Client: One tyrosine on this target touches both helices of my 70-residue minibinder and the loop between them. The target is a carboxymuconolactone decarboxylase family protein.

Target sequence: MEKRELSQSETDGGFRKRTLSVHSLLVGSSWFVRNLPRLVEATYANRVDDRLREKILLTVSAANECRYCARVHGSVASVVGIDDETIDRILDSNVEAAVSEAEQPALLFALHYAETDGDPAPNVREAMEAAYDPATAADIVAFTRAMHVANLLGNTVDAGVSAVERRIDRALRHARTRCPI

Starting binder: MIDDDDDDDDDLEKAFQILFAFFKTFPEMYEDDKENGDSSLPPLFQMFFEFFEVGLTVLKLLRRRRRRRR

Modelled complex:
Amino acid sequence: MEKRELSQSETDGGFRKRTLSVHSLLVGSSWFVRNLPRLVEATYANRVDDRLREKILLTVSAANECRYCARVHGSVASVVGIDDETIDRILDSNVEAAVSEAEQPALLFALHYAETDGDPAPNVREAMEAAYDPATAADIVAFTRAMHVANLLGNTVDAGVSAVERRIDRALRHARTRCPI
Amino acid sequence: MIDDDDDDDDDLEKAFQILFAFFKTFPEMYEDDKENGDSSLPPLFQMFFEFFEVGLTVLKLLRRRRRRRR
């Protein structure tokens, strides 16, 4: 049985966040559109307070290496009263040291969700679901998944835009060499 | 004394601060990258998503303020 491929560690080298395959891109985009109303409801329900929500979003963004998203949520975290030490520890994916014992189940779930591309270990999910009532646990999942899918969609789009830009730059350089200024 | 609602002012100030933090993020990132000799492409999809997400948070704070005034 040699089907246990560690392709993400081989192809990614441990530094790069992966982009979505074509199939995953279609599934992720469809899921994202269908679940936007759920994200709106979770935000307005306020079962997950603003501080915990920003820590979840920051955790996922840092793990997926979305520089822009991590920078946005680091700034918003500061505005909602999260101290700089906590923000820095979450940015380093050191969530166990960053937050209270009460918040650890939620943030460990978010971290492992992002690190495993949506397949966290059952004990991590079970710990989070044991620490929160079902409605709150569902909101934690919704924020985690929404941020994760958005990170991967954005990484995929950025890769495509960069590839197009390199083709345009090459074409413009060819035009310059043919018609020197 | 005039009805002084400090919680409403705090929510309004927080909503403004969140919006301000959001709108200055890419320009600051661009200037940081430029100073390091890097180029930054605007991550347009992520910018739209973050605007949506930040907007929900801001609207929630403003809705909460309106409820308190009723």

Consultant: That is the target's Tyr68. Every structure and binding effect we discuss is computed, not measured.

Client: Is the binder mutant Gln17Arg + Met29Leu + Thr57Val predicted to bind less well than the start?

Consultant: Yes, less well. Leu29 loses methionine's contact with target Arg67, and Val57 lacks the hydroxyl that hydrogen-bonded to target Arg53. Arg17 still touches target Val79.

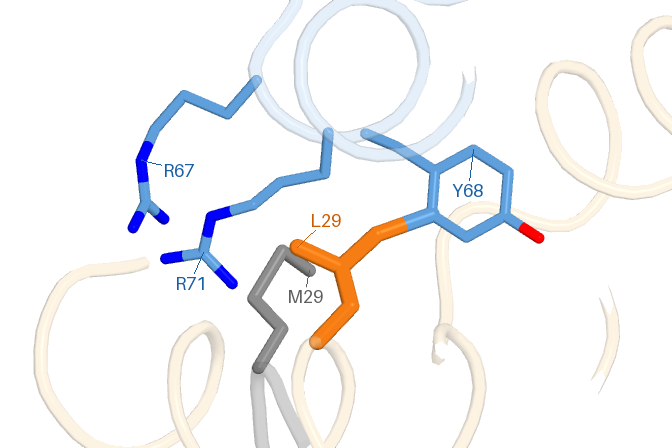
Met29Leu beside target Arg67, Tyr68 and Arg71, with the old side chain gray, the new one orange and target residues blue. Only one of the repeated predictions is pictured each time, with dashes for its possible hydrogen bonds; a bond that most other predictions lack is treated as absent in the text.

Client: Does Ile18Met + Asp33Tyr + Thr57Glu weaken or strengthen predicted binding?

Consultant: It weakens it greatly, leaving no reliable placement. Tyrosine cannot replace Asp33's salt bridge to target Arg67, and Ile18's fit against target Val76 and Val79 may also suffer.

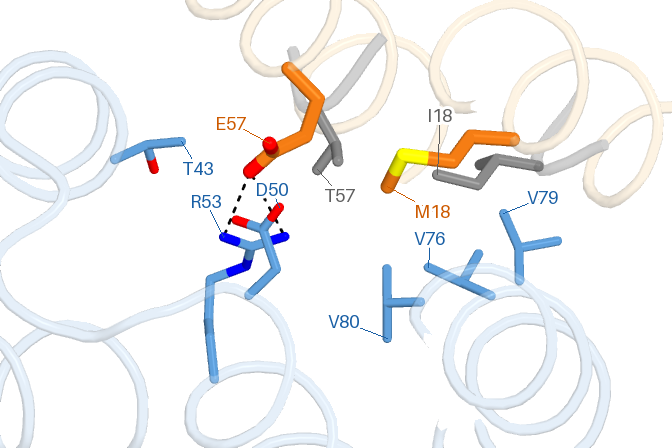
Ile18Met and Thr57Glu with target Arg53, Val76 and Val79.

Client: Is Met29Leu + Gln46Asn + Arg63His bad news?

Consultant: Yes, predicted binding suffers badly. Gln46 hydrogen-bonds to the target backbone at Ala150 and Asn151; asparagine, one carbon shorter, reaches neither. Leu29 again misses target Arg67, while His63 gains a hydrogen bond to target Tyr44.

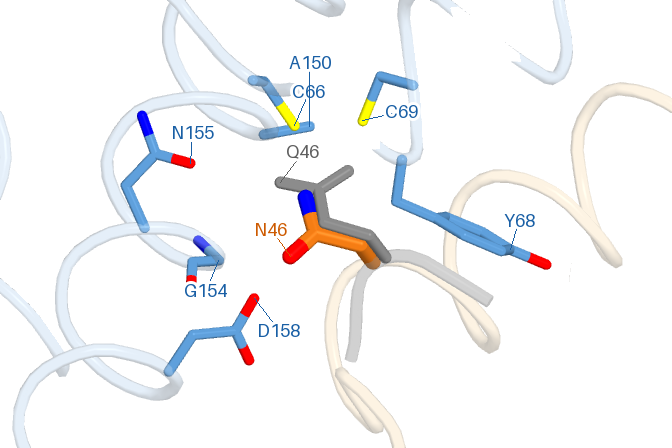
Gln46Asn near target Tyr68, Cys69 and Ala150.

Client: Would Phe26Ile + Met29Asp + Phe45Thr + Glu50Ser mature affinity?

Consultant: No, predicted affinity erodes sharply, and the docking is uncertain. Serine is probably too short for Glu50's hydrogen bond to target His73, and threonine offers less nonpolar surface than Phe45 presented to target Leu153.

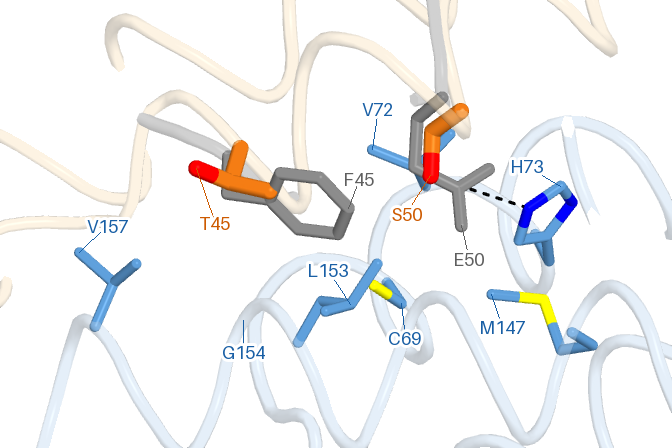
Glu50Ser and Phe45Thr with target His73 and Leu153.

Client: Choose a label for Leu41Ala + Glu50Gln + Leu56Ile + Lys60Ile: beneficial, detrimental or neutral.

Consultant: Strongly detrimental, by prediction, with no trustworthy complex. Isoleucine cannot reproduce Lys60's salt bridge to target Asp50 or hydrogen bond to target Asn46, though any of the four could contribute.

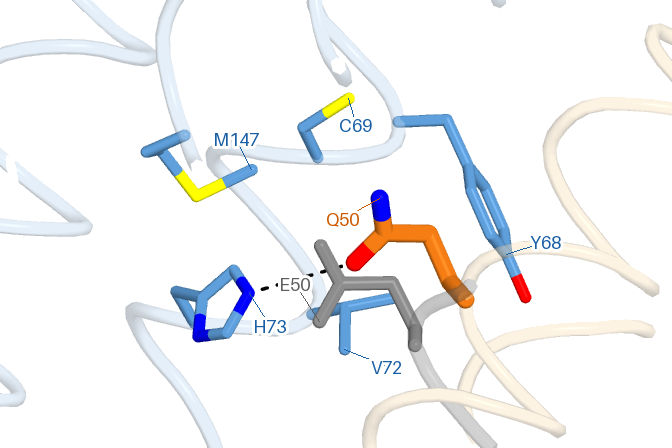
Glu50Gln beside target Tyr68, Cys69 and His73.

Client: Suppose someone swaps in Asp32Thr + Phe49Trp + Glu53Arg + Leu61Gln. An upgrade?

Consultant: No, a steep predicted downgrade, without a convincing pose. The acids that paired with target Arg71 and Arg53 are gone, and the binder's new arginine may repel the latter.

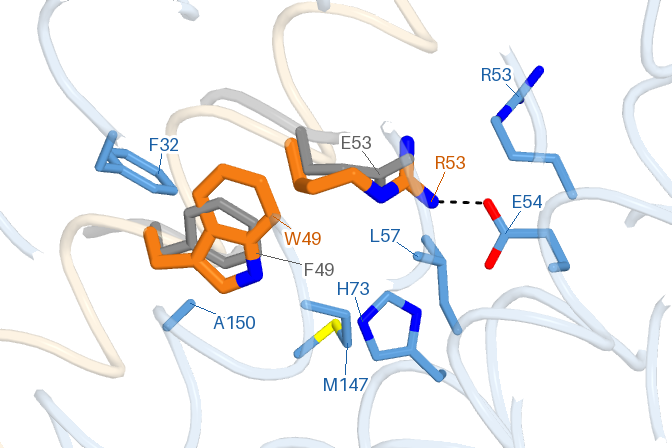
Phe49Trp and Glu53Arg with target Phe32, Arg53 and Met147.

Client: Is Asp32Glu + Pro43Leu + Glu53Ala + Arg63Thr expected to bind less well than the start?

Consultant: Yes, less well. Ala53 surrenders the salt bridge to target Arg53 and the packing against target Leu57, with almost nothing in exchange. The other three keep their partners.

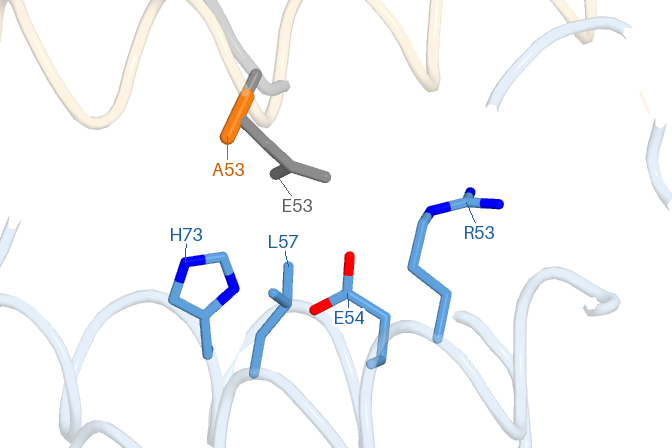
Glu53Ala near target Arg53, Leu57 and His73.

Client: Does Gln17Arg + Asp32Glu + Asp38Lys + Glu53Phe weaken or strengthen predicted binding?

Consultant: It strengthens it, making this the best design so far. Phe53 trades a salt bridge, and likely repulsion from target Glu54, for a nonpolar pocket of target Phe32, Leu57, Ala146, Met147 and Ala150. That plausibly drives the gain, though it is not isolated. Arg17 and Glu32 keep their partners, and Lys38 has no lasting contact.

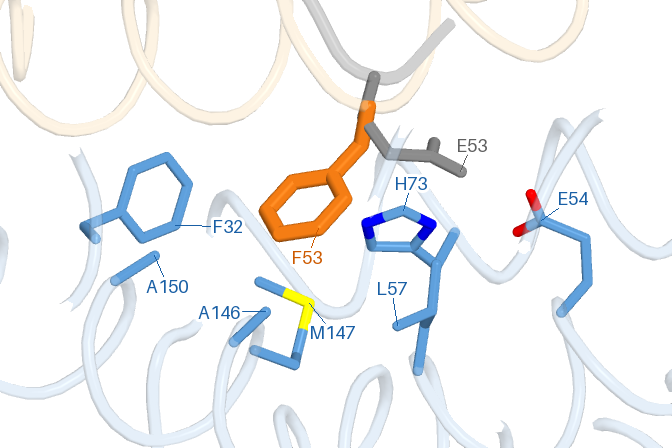
Glu53Phe among target Phe32, Leu57, Ala146, Met147 and Ala150.

Client: On top of that, is Phe23Leu + Phe49Ile + Glu50Gln bad news?

Consultant: No, good news: predicted binding rises, and these also carry forward into the best design so far. Gln50 keeps the hydrogen bond to target His73 and exchanges target Val72 for Met147. A neutral amide may be easier to bury than an acid, although the earlier mutant containing it fared badly. Ile49 retains only target Ala150, and Leu23 has no steady contact, so credit stays uncertain.

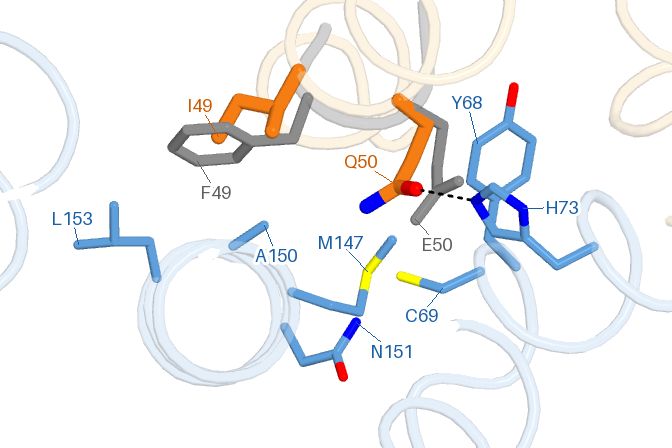
Glu50Gln and Phe49Ile with target His73, Met147 and Ala150.

Client: Would Glu32Gln + Leu56Tyr + Leu61Phe mature affinity?

Consultant: No, predicted affinity erodes. The salt bridge to target Arg71 becomes a hydrogen bond, and Tyr56 loses target Thr43. Phe61's new packing against target Asp50 and Val80 apparently cannot compensate.

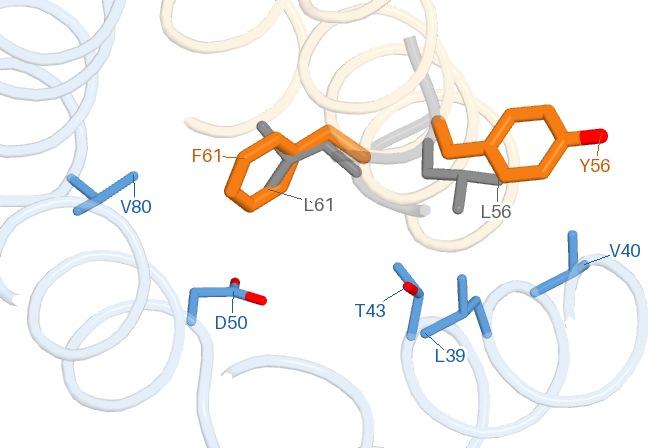
Leu56Tyr and Leu61Phe with target Val40, Thr43, Asp50 and Val80.

Client: Which label fits Arg17Leu + Pro43Phe + Phe45Ile + Met47Ile?

Consultant: Detrimental, by prediction. Ile45 keeps target Val157 but loses Leu153, and Ile47 only grazes target Tyr68, suggesting these branched side chains lack reach. Leu17 and Phe43 keep their partners.

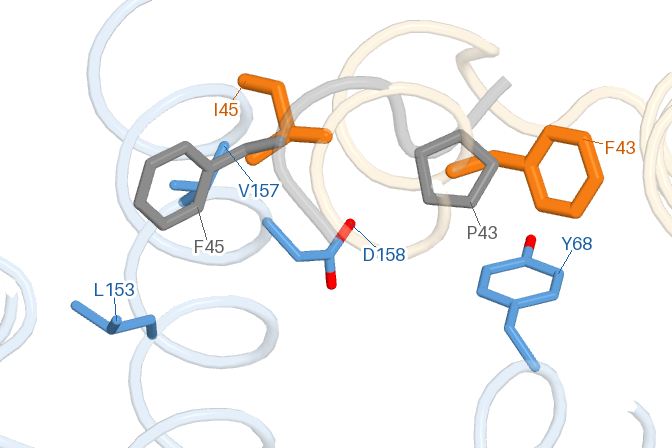
Phe45Ile and Pro43Phe with target Tyr68, Leu153 and Val157.

Client: Would Thr25Val + Met29Leu + Leu56Ile be an upgrade?

Consultant: No, more of a predicted wash, so it is not kept. All three preserve their contacts, with Leu29 reaching target Arg67 this time. These positions seem to tolerate similarly sized nonpolar groups.

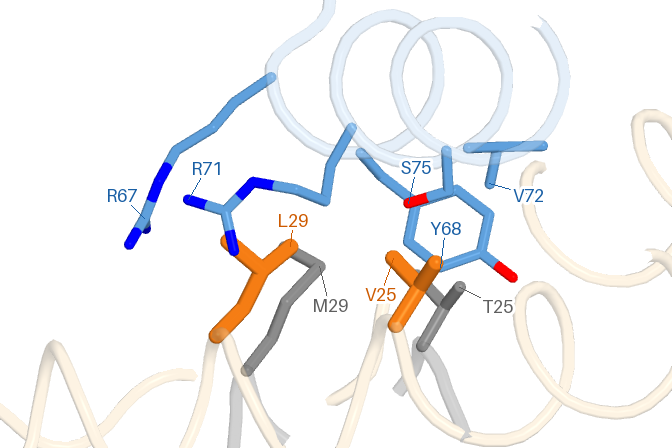
Thr25Val and Met29Leu against target Arg67, Tyr68, Arg71 and Val72.

Client: Is Arg17Lys + Phe22Leu + Leu59Ala expected to bind less well than the best design so far?

Consultant: Yes, less well. The contacts hardly explain it: Lys17 keeps target Val79, Leu22 keeps target Val72 and adds Tyr68, and position 59 remains marginal.

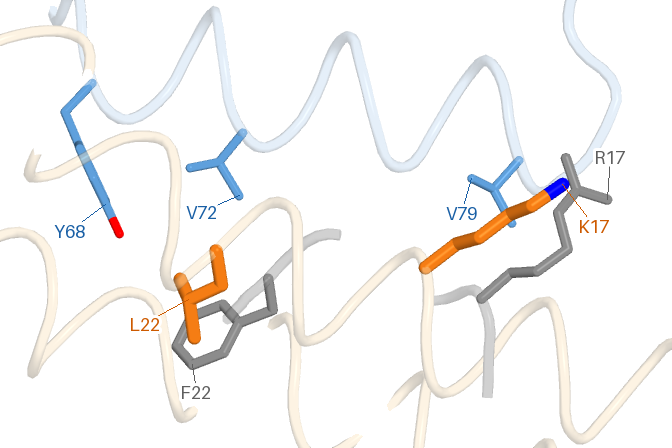
Phe22Leu and Arg17Lys with target Tyr68, Val72 and Val79.

Client: Does Phe26Tyr + Leu41Lys + Gln50Leu + Phe53Ile weaken or strengthen predicted binding?

Consultant: It weakens it greatly. Leu50 cannot hydrogen-bond to target His73, and Ile53 merely brushes the pocket phenylalanine filled. Those losses probably outweigh Lys41's new salt bridge to target Glu165.

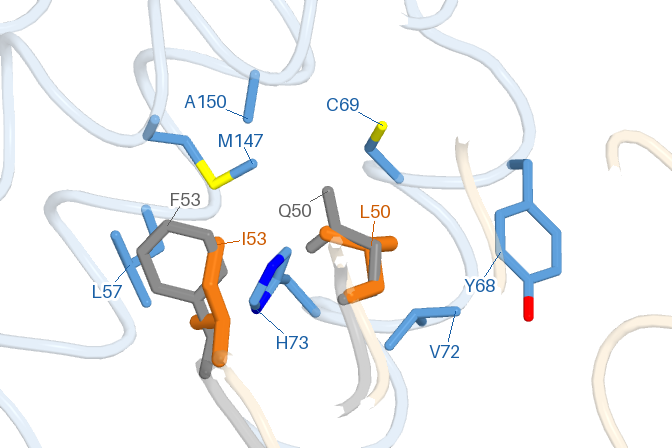
Gln50Leu and Phe53Ile with target Leu57, His73 and Met147.

Client: Is Ala21His + Phe22Ile + Glu32Tyr + Arg63Met bad news?

Consultant: Yes, predicted binding suffers badly. Tyr32 rests against target Arg67 but forfeits the salt bridge to Arg71, and Met63 nearly leaves target Tyr44. Binder Pro43 and Gln46 also lose target Tyr68, while His21 gains packing on target Ser75.

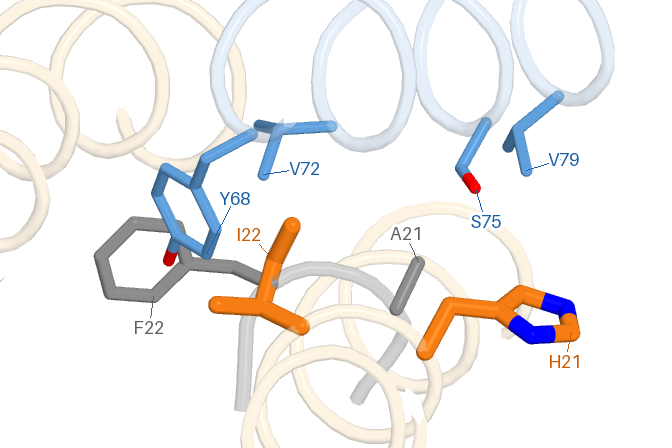
Phe22Ile and Ala21His near target Val72 and Ser75.

Client: Would Asp33Glu + Pro43Trp + Gln50Met mature affinity?

Consultant: No, predicted affinity drops sharply. Glu33 preserves the salt bridge to target Arg67, but Met50 loses the bond to target His73 and the contact with Tyr68, which Trp43 scarcely touches. Nonpolar packing alone seems insufficient at position 50.

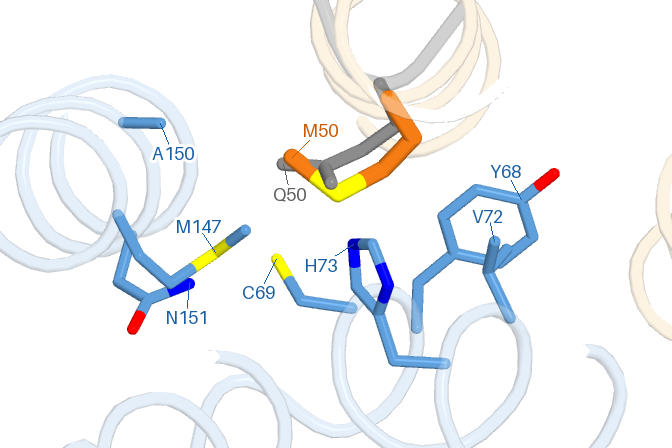
Gln50Met among target Tyr68, Cys69, His73 and Met147.

Client: Your label for Phe22Ile + Met29Tyr + Phe53Tyr + Leu61Tyr?

Consultant: Strongly detrimental, by prediction, despite new hydrogen bonds from all three tyrosines. Tyr53 bonds to the target backbone at Ala146 and Met147, but burying its hydroxyl may be costly. Tyr29 loses target Arg71, and binder Gln46 loses target Tyr68. The contacts leave the cause unsettled.

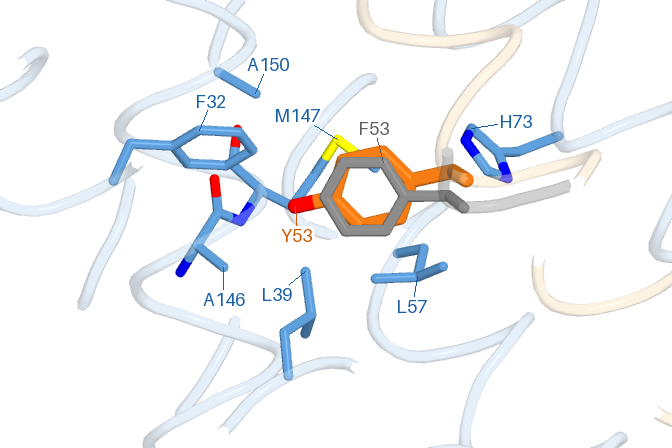
Phe53Tyr among target Phe32, Leu57, Ala146 and Met147.

Client: Would Phe22Lys + Gln50Ile + Phe52Tyr + Leu59Val be an upgrade?

Consultant: No, a large predicted downgrade, with no dependable binding pose. Ile50 has no polar group for target His73. Lys22 brings charge where phenylalanine met target Val72, and Tyr52 adds a hydroxyl where the ring met target Phe32, Leu36 and Leu39.

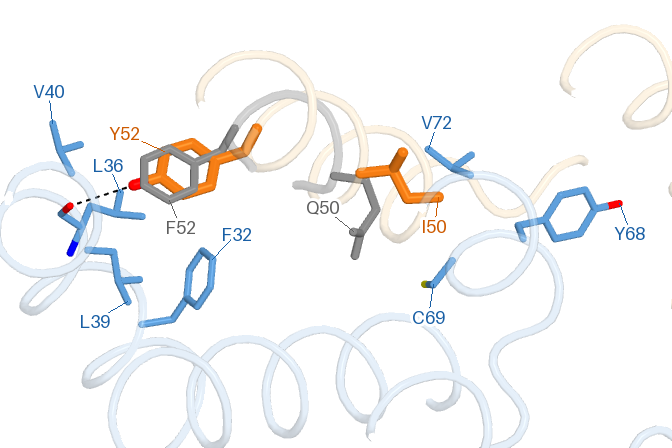
Gln50Ile and Phe52Tyr with target Phe32, Leu36, Leu39 and Tyr68.

Client: Which design comes out best overall?

Consultant: The one carrying Gln17Arg + Phe23Leu + Asp32Glu + Asp38Lys + Phe49Ile + Glu50Gln + Glu53Phe. It has a confidently modelled interface and is predicted to bind better than the start.

Final binder: MIDDDDDDDDDLEKAFRILFAFLKTFPEMYEEDKENGKSSLPPLFQMFIQFFFVGLTVLKLLRRRRRRRR

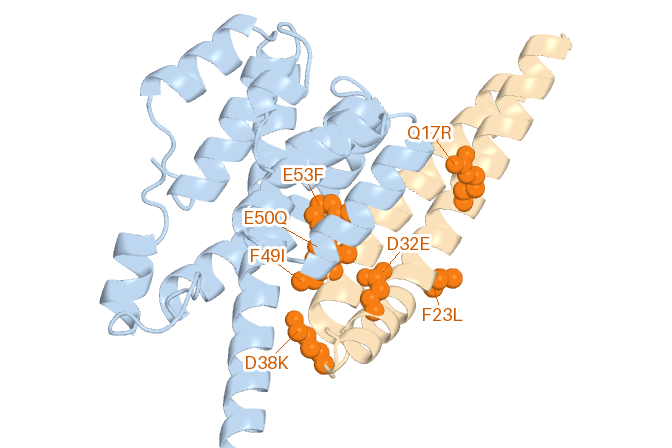
The whole final complex, with the target pale blue, the binder pale orange and side chains that differ from the start as orange spheres.

Client: So what does this target want from a binder?

Consultant: Since mutations come in groups, each preference is an inference. On the binder's second helix, the predictions favor Phe53 in the nonpolar pocket, Gln50 bonding to target His73, and Gln46 reaching the target backbone at Ala150. Around them, Phe45, Phe52 and leucine or isoleucine at 56 cover nonpolar surface, while Lys60 pairs with target Asp50.

On the first helix, they favor acids at 32 and 33 facing target Arg71 and Arg67, and nonpolar residues at 18 and 22 against the target's valines. Binder positions 25, 29, 43 and 47 help enclose target Tyr68.

They argue against shortening Gln46, making position 50 purely nonpolar, replacing Phe53 with something smaller or more polar, and removing the charges at 32, 33 or 60.